User: How does a small helical protein hold a surface that is greasy and strongly acidic at once? Oily side chains want to be buried, while the acids around them want water or a positive or hydrogen-bonding partner. The target is the HigA family addiction module antitoxin from Gammaproteobacteria, and the binder is a 67-residue minibinder.
Target sequence: MAELANVHPGDVLREEFIAPMGLSLRNVADASDLLRDDSTSLMEGRRPVDADIARRLSQFSGTSVQFWLGLQADYYLEEVQRAQVA
Starting binder sequence: SRSILYFRLQRQGEDNPSVRERVFELAIFHYKHGNFERAEELIEALKDLYDPEEVAKEYERRKKEAA

Structure prediction before any mutation:
């Protein structure tokens, strides 16, 4: 259990939206109105989802803004829990 | 091939209704894009943790709303 990586919103974007649709990084950046560097940072887990990113991802994916903000909140909570157990 | 959210549902789903909501949203996304295997995998994971009849009913409701 502890060996499983925490689930970043960028992981969900990459694994559940991008990969199944056969998209490239350029396609995602263009469709979400994000710069390619922002998209890369997000998918590599180096950038949190804030309200602006959540809105852009919602427009890209058709999922709710709350979907993306909730994923970020869950990521943060899990990080806190892991730090307390460590 | 399991969905990345399946593992989060297993870890936190019983105590976090917002995770359940996000898994439903993801299942509907896959349904709408023809990824029926992934959609059903997520629904089956929900049925393992929640009332299977209520999960199936909610899934059908959301499919109608997405149409």
């Amino acid at each position: 259990m502890a060996e499983l990586a925490n689930v970043h919103p960028g992981d969900v974007l990459r694994e559940e939206f991008i990969a199944p649709m056969g998209l490239s990084l350029r396609n995602v950046a263009d469709a979400s109105d994000l710069l390619r560097d922002d998209s890369t940072s997000l998918m590599e887990g180096r950038r949190p989802v804030d309200a602006d990113i959540a809105r852009r991802l919602s427009q890209f994916s058709g999922t709710s803004v709350q979907f993306w903000l909730g994923l970020q909140a869950d990521y943060y909570l899990e990080e806190v829990q892991r730090a307390q157990v460590a | 091939s399991r969905s990345i959210l399946y593992f989060r549902l297993q870890r936190q789903g019983e105590d976090n209704p917002s995770v359940r909501e996000r898994v439903f949203e993801l299942a509907i996304f896959h349904y709408k894009h023809g990824n029926f295997e992934r959609a059903e995998e997520l629904i089956e994971a929900l049925k393992d943790l929640y009332d299977p009849e209520e999960v199936a009913k909610e899934y059908e409701r959301r499919k109608k709303e997405a149409a």

Reply: On the target, Val12, Phe17, Met21, Phe67 and Leu71 supply the grease, and Glu15, Glu16, Asp74 and Glu78 the negative charge. Ser64 adds a polar spot. The structures and the binding effects discussed here are all computed, not observed. The starting design is the first incumbent.

User: Consider p.Asn16Tyr/p.Arg22Phe. The binder's Asn16 hydrogen-bonds target Asp74; its Arg22 packs on target Phe67, Gly70 and Leu71 and forms a salt bridge with Asp74. Does this mutant leave predicted binding unchanged?

Reply: Yes, about unchanged, so the incumbent stays. Tyr16 only grazes Asp74, while Phe22 keeps Phe67 and Leu71 but loses the salt bridge. The remaining greasy contact may offset the lost charge pairing.

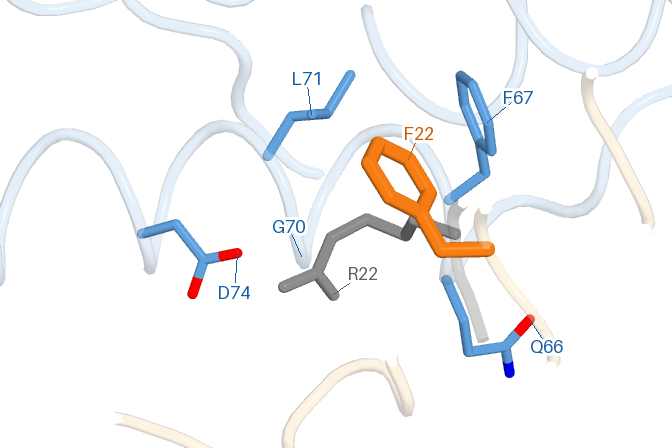
Close-up of p.Arg22Phe, with the old side chain gray, the new one orange, and target Gln66, Phe67, Gly70, Leu71 and Asp74 blue. These views use one predicted model apiece and draw its polar contacts as dashes; the text counts only contacts that most of the models share.

User: What is p.Ser3Thr/p.Leu26Asp/p.Asn35Ser likely to do to binding? Binder Ser3 hydrogen-bonds target Glu16, Leu26 packs on target Glu16 and Phe17, and Asn35 has no steady contact.

Reply: Likely diminish it, by prediction; the incumbent stays. The model no longer places this mutant's interface with confidence, so there are no new contacts to read. Asp26 would bring a negative charge towards acidic Glu16, a plausible problem, though the three swaps can't be separated.

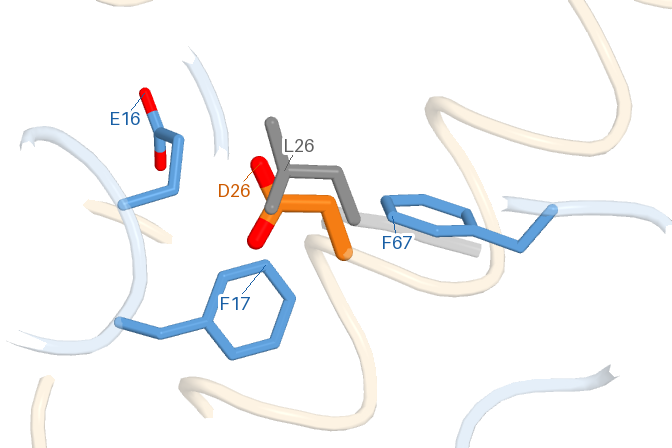
Close-up of p.Leu26Asp near target Glu16, Phe17 and Phe67.

User: Is p.Glu25Trp/p.Arg38Ser harmful or helpful? Binder Glu25 hydrogen-bonds both the backbone and side chain of target Ser64 and packs on Phe67. Binder Arg38 forms a salt bridge with target Glu16.

Reply: Harmful, apparently, and by a large predicted margin. The incumbent stays, and the mutant's binding pose is too uncertain to interpret. Ser38 carries no charge to pair with Glu16, and Trp25 has no acid to replace Glu25's; either loss could contribute.

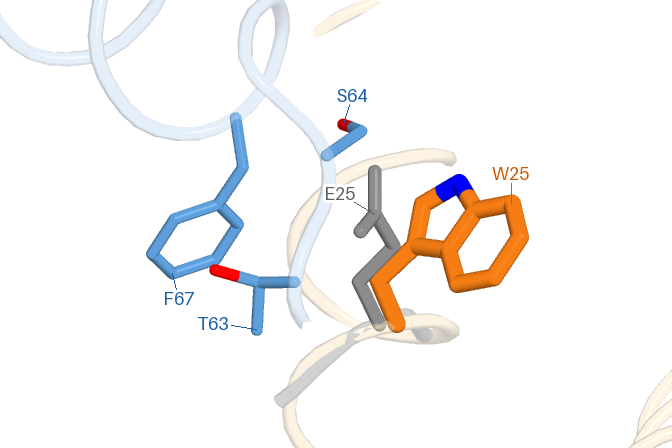
Close-up of p.Glu25Trp, laid onto the earlier design's pose, with target Thr63, Ser64 and Phe67.

User: I'd be thankful to know whether p.Glu25Gly alone is predicted to gain or lose affinity against the incumbent. It removes the same Ser64 hydrogen bonds and Phe67 packing.

Reply: It is predicted to lose affinity, so Glu25 stays. Again no reliable pose emerges. This mutant isolates the position: glycine has no side chain with which to replace those contacts, the likeliest reason for the drop.

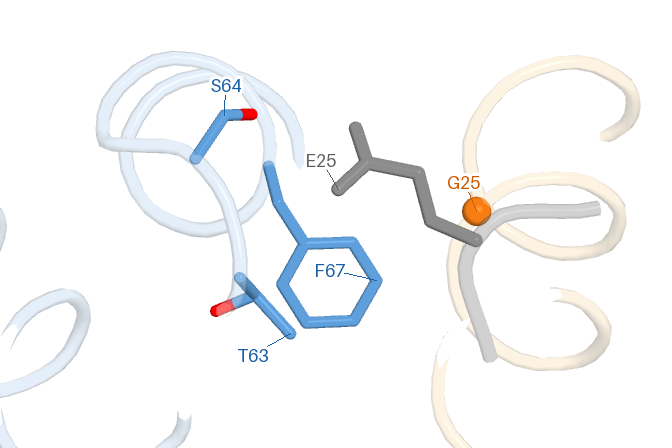
Close-up of p.Glu25Gly beside target Thr63, Ser64 and Phe67.

User: Does p.Leu5Lys/p.Arg11Leu/p.Glu25Arg leave predicted binding unchanged? Binder Leu5 packs on target Val12. Arg11 packs on and salt-bridges target Glu78, with target Arg82's like charge nearby. Glu25 has its Ser64 and Phe67 contacts.

Reply: No, it goes down, and the incumbent stays. The interface can't be placed confidently. Leu11 cannot pair with Glu78's charge, which may hurt, but the shares of the three swaps are unknown.

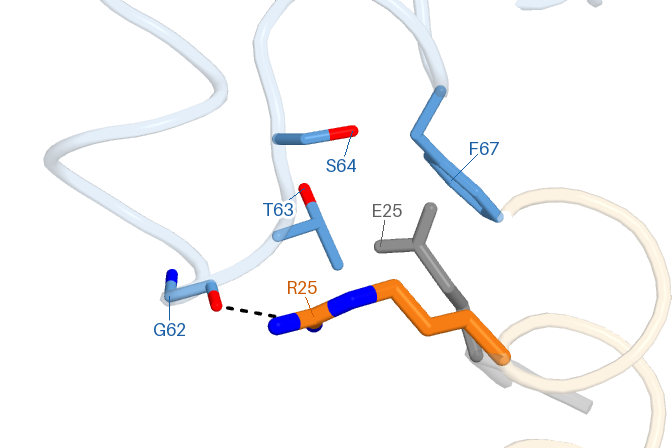
Close-up of p.Glu25Arg with target Gly62, Thr63, Ser64 and Phe67.

User: What's p.Ser18Glu/p.Glu25Trp/p.Leu26Tyr likely to do? Binder Ser18 just reaches target Asp74, Glu25 holds Ser64 and Phe67, and Leu26 packs on target Glu16 and Phe17.

Reply: Likely diminish binding, according to the prediction; nothing is carried forward. The pose is unreliable here too. Glu18 would put a negative charge near Asp74, a possible contributor among three.

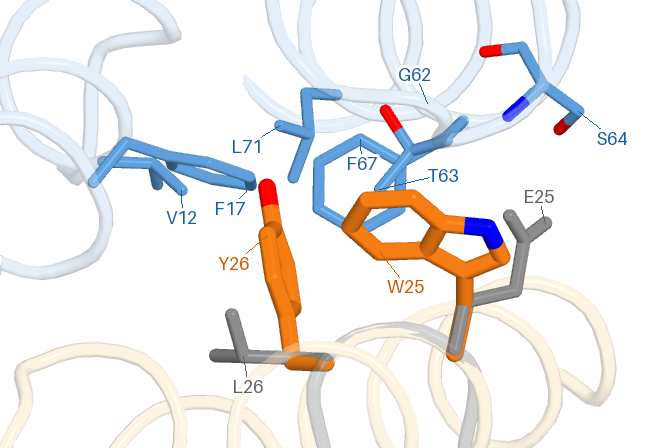
Close-up of p.Glu25Trp and p.Leu26Tyr, laid onto the earlier design's pose, with target Val12, Phe17, Gly62, Thr63, Ser64, Phe67 and Leu71.

User: Is p.Ile4Arg/p.Arg22Ile/p.Glu25Gln harmful or helpful? Binder Ile4 packs on target Val7, Asp11, Val12, Glu15 and Glu16, and its backbone hydrogen-bonds Glu16. Arg22 has its greasy contacts and Asp74 salt bridge; Glu25 holds Ser64 and Phe67.

Reply: Neither, apparently: predicted binding is about the same, and the incumbent stays. Arg4 salt-bridges target Glu15 but sits near target Arg14. Ile22 keeps the packing without the salt bridge. Gln25 keeps Glu25's contacts and adds Thr63, probably because it is also polar and similar in size.

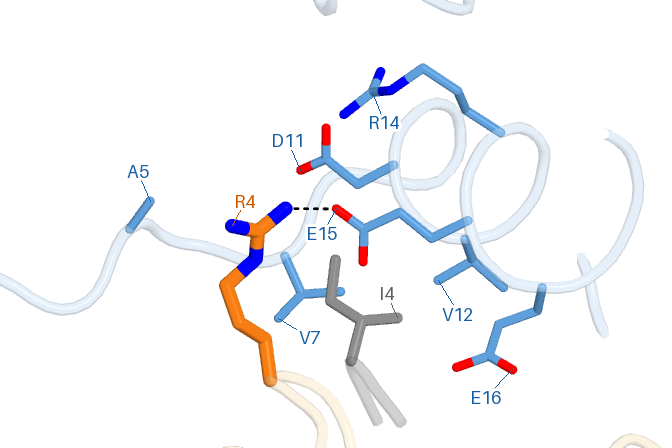
Close-up of p.Ile4Arg among target Ala5, Val7, Asp11, Val12, Arg14, Glu15 and Glu16.

User: Could you tell me whether p.Phe7His is predicted to gain or lose affinity against the incumbent? Binder Phe7 packs on target Leu4.

Reply: Neither gain nor loss, to a close approximation, so Phe7 stays. His7 still packs on target Leu4, and binder His33 gains packing on target Met21. Both side chains at position 7 are aromatic, which may explain the tolerance.

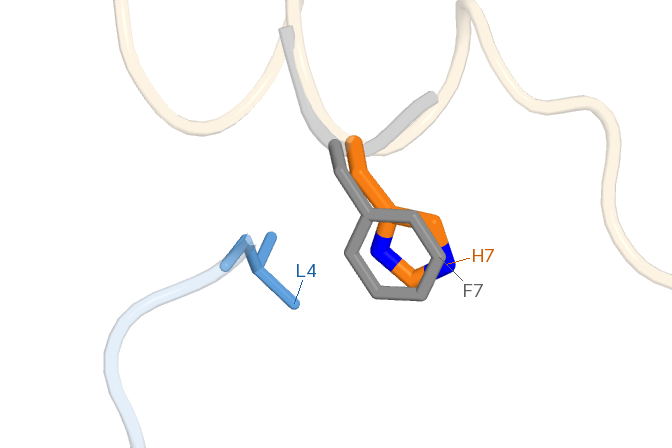
Close-up of p.Phe7His against target Leu4.

User: Does p.Ser18Thr/p.Glu25Arg/p.Arg38His leave predicted binding unchanged? Ser18 barely meets target Asp74, Glu25 holds Ser64 and Phe67, and Arg38 salt-bridges target Glu16.

Reply: No, it goes down, and the incumbent stays. No trustworthy contacts are predicted. Arg25 replaces an acid with a positive charge, a likely poor substitute, but the other two swaps may matter as well.

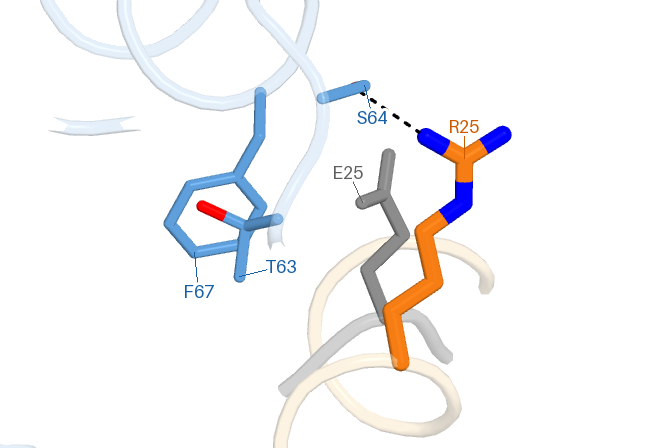
Close-up of p.Glu25Arg with target Thr63, Ser64 and Phe67.

User: What's p.Leu26Ser likely to do on its own? Leu26 packs on target Glu16 and Phe17.

Reply: Likely nothing much, by prediction; Leu26 stays in the incumbent. Ser26 keeps Glu16 but loses Phe17. Binder Ile4 also loses its Glu15 and Glu16 contacts, while His30 gains target Pro20 and His33 gains Met21. Those gains may balance the losses.

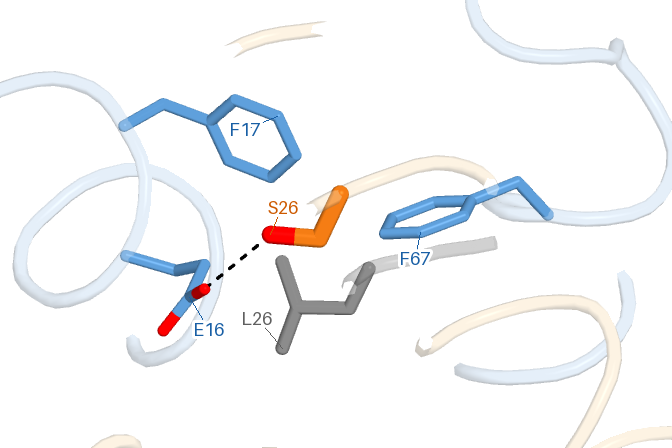
Close-up of p.Leu26Ser near target Glu16, Phe17 and Phe67.

User: Is p.Arg22Leu harmful or helpful? Arg22 packs on target Phe67, Gly70 and Leu71 and salt-bridges Asp74.

Reply: Neither, apparently; the prediction is about level and the incumbent stays. Leu22 keeps all the packing but not the salt bridge. Binder Ser18 now hydrogen-bonds Asp74, though Arg8 loses its bond to Asp74's backbone. Retained greasy contact probably cushions the lost charge.

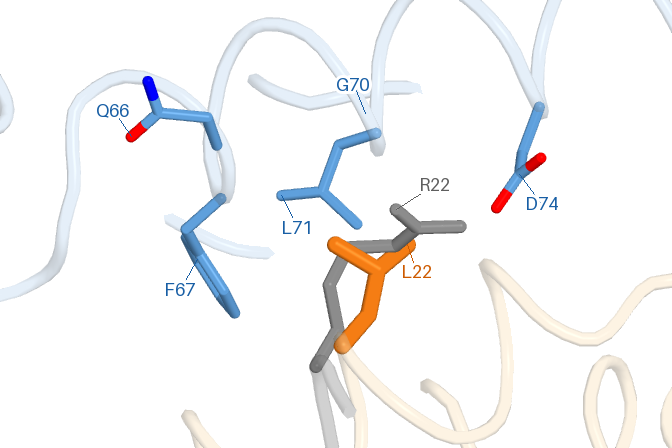
Close-up of p.Arg22Leu with target Gln66, Phe67, Gly70, Leu71 and Asp74.

User: Would p.Ile4Leu gain or lose predicted affinity against the incumbent? Ile4 packs on target Val7, Asp11, Val12, Glu15 and Glu16, with a backbone hydrogen bond to Glu16.

Reply: It gains predicted affinity and becomes the new incumbent. Oddly, Leu4 shows no steady target contact in this model, while binder Leu26 gains packing on Phe67. The contacts don't really explain the improvement.

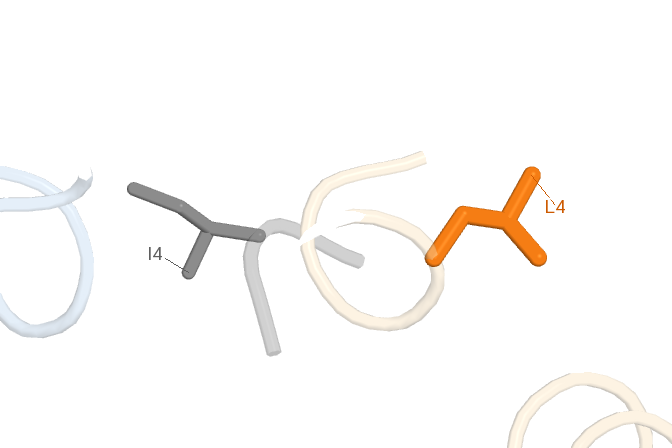
Close-up of p.Ile4Leu, the old binder laid onto the new pose, with no target residue near enough to draw.

User: Does p.Asn35Leu leave predicted binding unchanged? In the new incumbent, Asn35 sits in a loop and only brushes target Pro20.

Reply: No, it goes up, and Leu35 is carried forward. Leu35 touches Pro20 just as lightly, while binder His33 now packs on Met21. Leucine's greasier character may suit the edge of this site, but the contacts offer little proof.

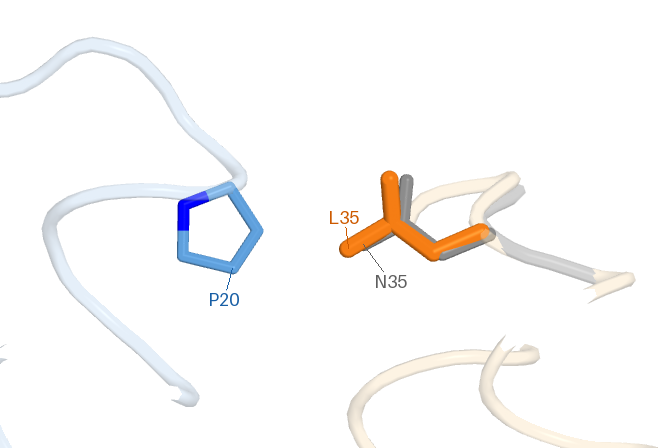
Close-up of p.Asn35Leu beside target Pro20.

User: What's p.Tyr6Leu likely to do? Tyr6 lies on the binder's first helix without a steady target contact.

Reply: Likely nothing, by prediction, so Tyr6 stays. Leu6 makes no steady contact either. Nearby, binder Leu4 gains target Val12 and Phe7 gains target Leu4 and Val7, but His30 loses its hydrogen bond to Glu16. These changes may roughly cancel.

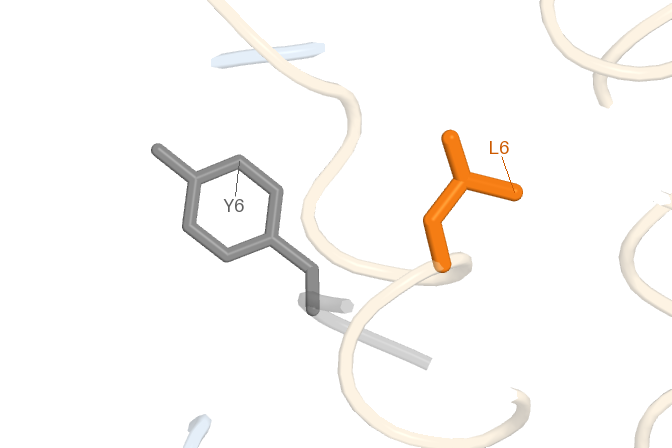
Close-up of p.Tyr6Leu, the old binder laid onto the new pose, with no target residue near enough to draw.

User: Is p.His30Arg harmful or helpful? His30 hydrogen-bonds and packs on target Glu16.

Reply: Harmful, apparently, in the prediction; His30 stays. Arg30 forms a salt bridge with Glu16, but binder Arg38 loses its own. Ser3 gains a hydrogen bond to Glu16 and Leu4 packs on Val12. Two positive side chains may be competing for one acid.

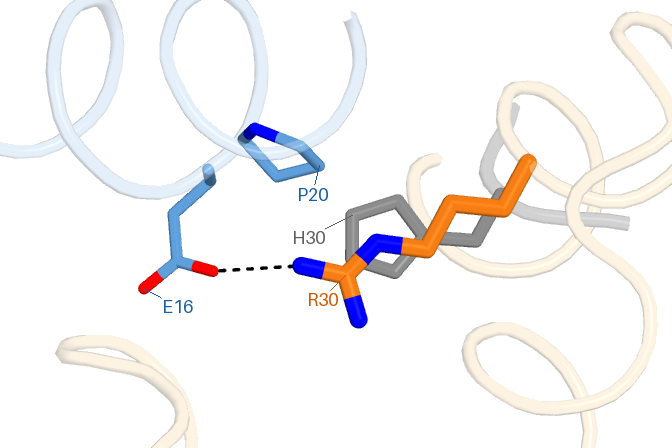
Close-up of p.His30Arg with target Glu16 and Pro20.

User: Does p.Arg22Gln/p.His33Asn gain or lose predicted affinity against the incumbent? Arg22 packs on target Phe67, Gly70 and Leu71 and salt-bridges Asp74; His33 packs on target Met21.

Reply: It gains predicted affinity, and both swaps are carried forward. Gln22 keeps Phe67 and Leu71 and hydrogen-bonds Asp74; Asn33 keeps Met21. Ser3, Leu4 and Phe7 also gain contacts with target Glu16, Val12 and Leu4 respectively. Gln22 may help by combining packing with polarity, but neither swap is isolated.

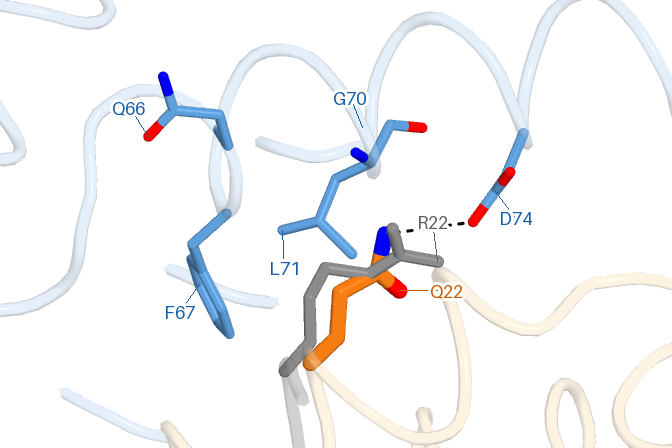
Close-up of p.Arg22Gln with target Gln66, Phe67, Gly70, Leu71 and Asp74.

User: Does p.Glu14Lys leave predicted binding unchanged? Glu14 is in a binder loop, with no steady target contact.

Reply: Yes, about unchanged, and Glu14 stays. Lys14 makes no steady contact either, so even a reversed charge probably has little to act on here.

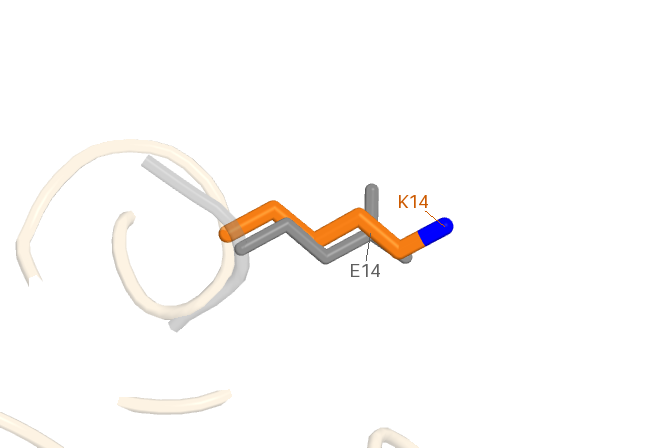
Close-up of p.Glu14Lys, with no target residue near enough to draw.

User: What's p.Arg8Lys/p.Gln12Tyr/p.Ser18Asn likely to do? Arg8 hydrogen-bonds target Asn6 and Val7's backbone, and packs on and salt-bridges Asp74. Gln12 hydrogen-bonds target Glu78, and Ser18 grazes Asp74.

Reply: Likely enhance binding, by prediction; all three swaps join the incumbent. Lys8 keeps the Asp74 salt bridge and packs on Val7, Tyr12 still hydrogen-bonds Glu78, and Asn18 has no steady contact. Elsewhere, Arg11 stops packing on Glu78, and His30 switches to Glu16's backbone. Preserved polar pairing may help, but the gain can't be assigned to one swap.

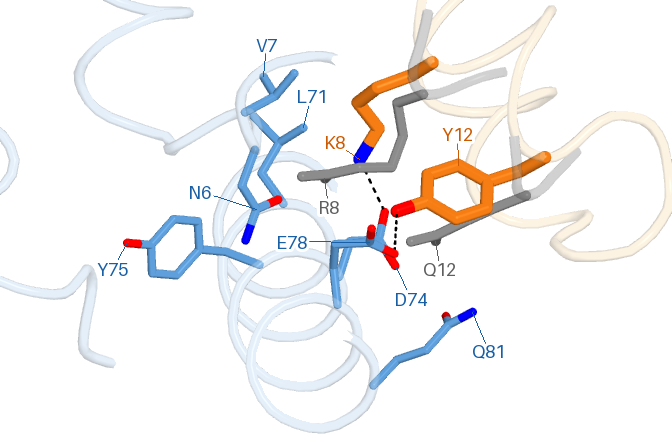
Close-up of p.Arg8Lys and p.Gln12Tyr with target Asn6, Val7, Leu71, Asp74, Tyr75, Glu78 and Gln81.

User: Is p.Asn16Tyr, now by itself, harmful or helpful? Asn16 hydrogen-bonds target Asp74.

Reply: Harmful, apparently, in the prediction, so Asn16 stays. Yet Tyr16 packs on target Asp74, Leu77 and Glu78 and hydrogen-bonds Glu78 and Gln81. Binder Leu4 loses Val12, but the contacts as a whole don't explain the drop.

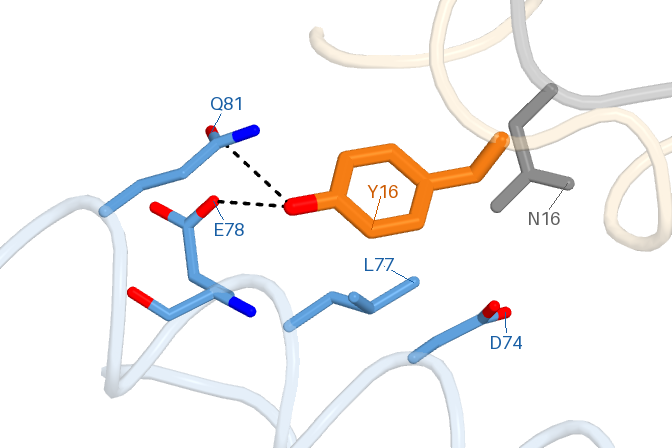
Close-up of p.Asn16Tyr with target Asp74, Leu77, Glu78 and Gln81.

User: Which design comes out best overall?

Reply: The incumbent with Leu4, Lys8, Tyr12, Asn18, Gln22, Asn33 and Leu35. It is predicted to bind far better than the start, with a confidently modelled interface.
Final binder sequence: SRSLLYFKLQRYGEDNPNVREQVFELAIFHYKNGLFERAEELIEALKDLYDPEEVAKEYERRKKEAA

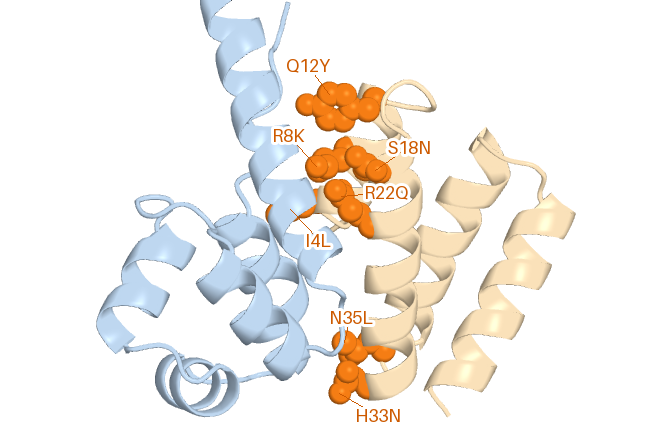
The whole final complex, target pale blue and binder pale orange, with the side chains that differ from the start as orange spheres.

User: So what does this target want from a binder?

Reply: The predictions most clearly favor keeping Glu25, which meets target Ser64 and Phe67. Glycine alone is worse there, and the mutants carrying tryptophan or arginine also fall. Glutamine is tolerated in company, so a polar side chain of similar size looks suitable.

At position 22, the side chain should pack on Phe67 and Leu71. Phenylalanine, isoleucine and leucine roughly hold level; glutamine, which also reaches Asp74, appears in an improved mutant, though alongside Asn33.

Around the acids, the final model pairs Lys8 with Asp74, Arg11 with Glu78 and Arg38 with Glu16. Keeping those positive charges is sensible, but the losses at 11 and 38 came with other swaps. More positive charge isn't automatically better: Arg30 is predicted to hurt. Asn16 is favored over tyrosine in the later background, despite tyrosine's extra contacts.

For the greasy side, leucine is favored at 4 and 35, for reasons the contacts leave unclear. Leu26 packs on Phe17, yet serine is tolerated there; aspartate is best avoided, with the caution that it was tried only in company. Above all, the predictions favor side chains that serve both the grease and the acids, not simply the largest number of contacts.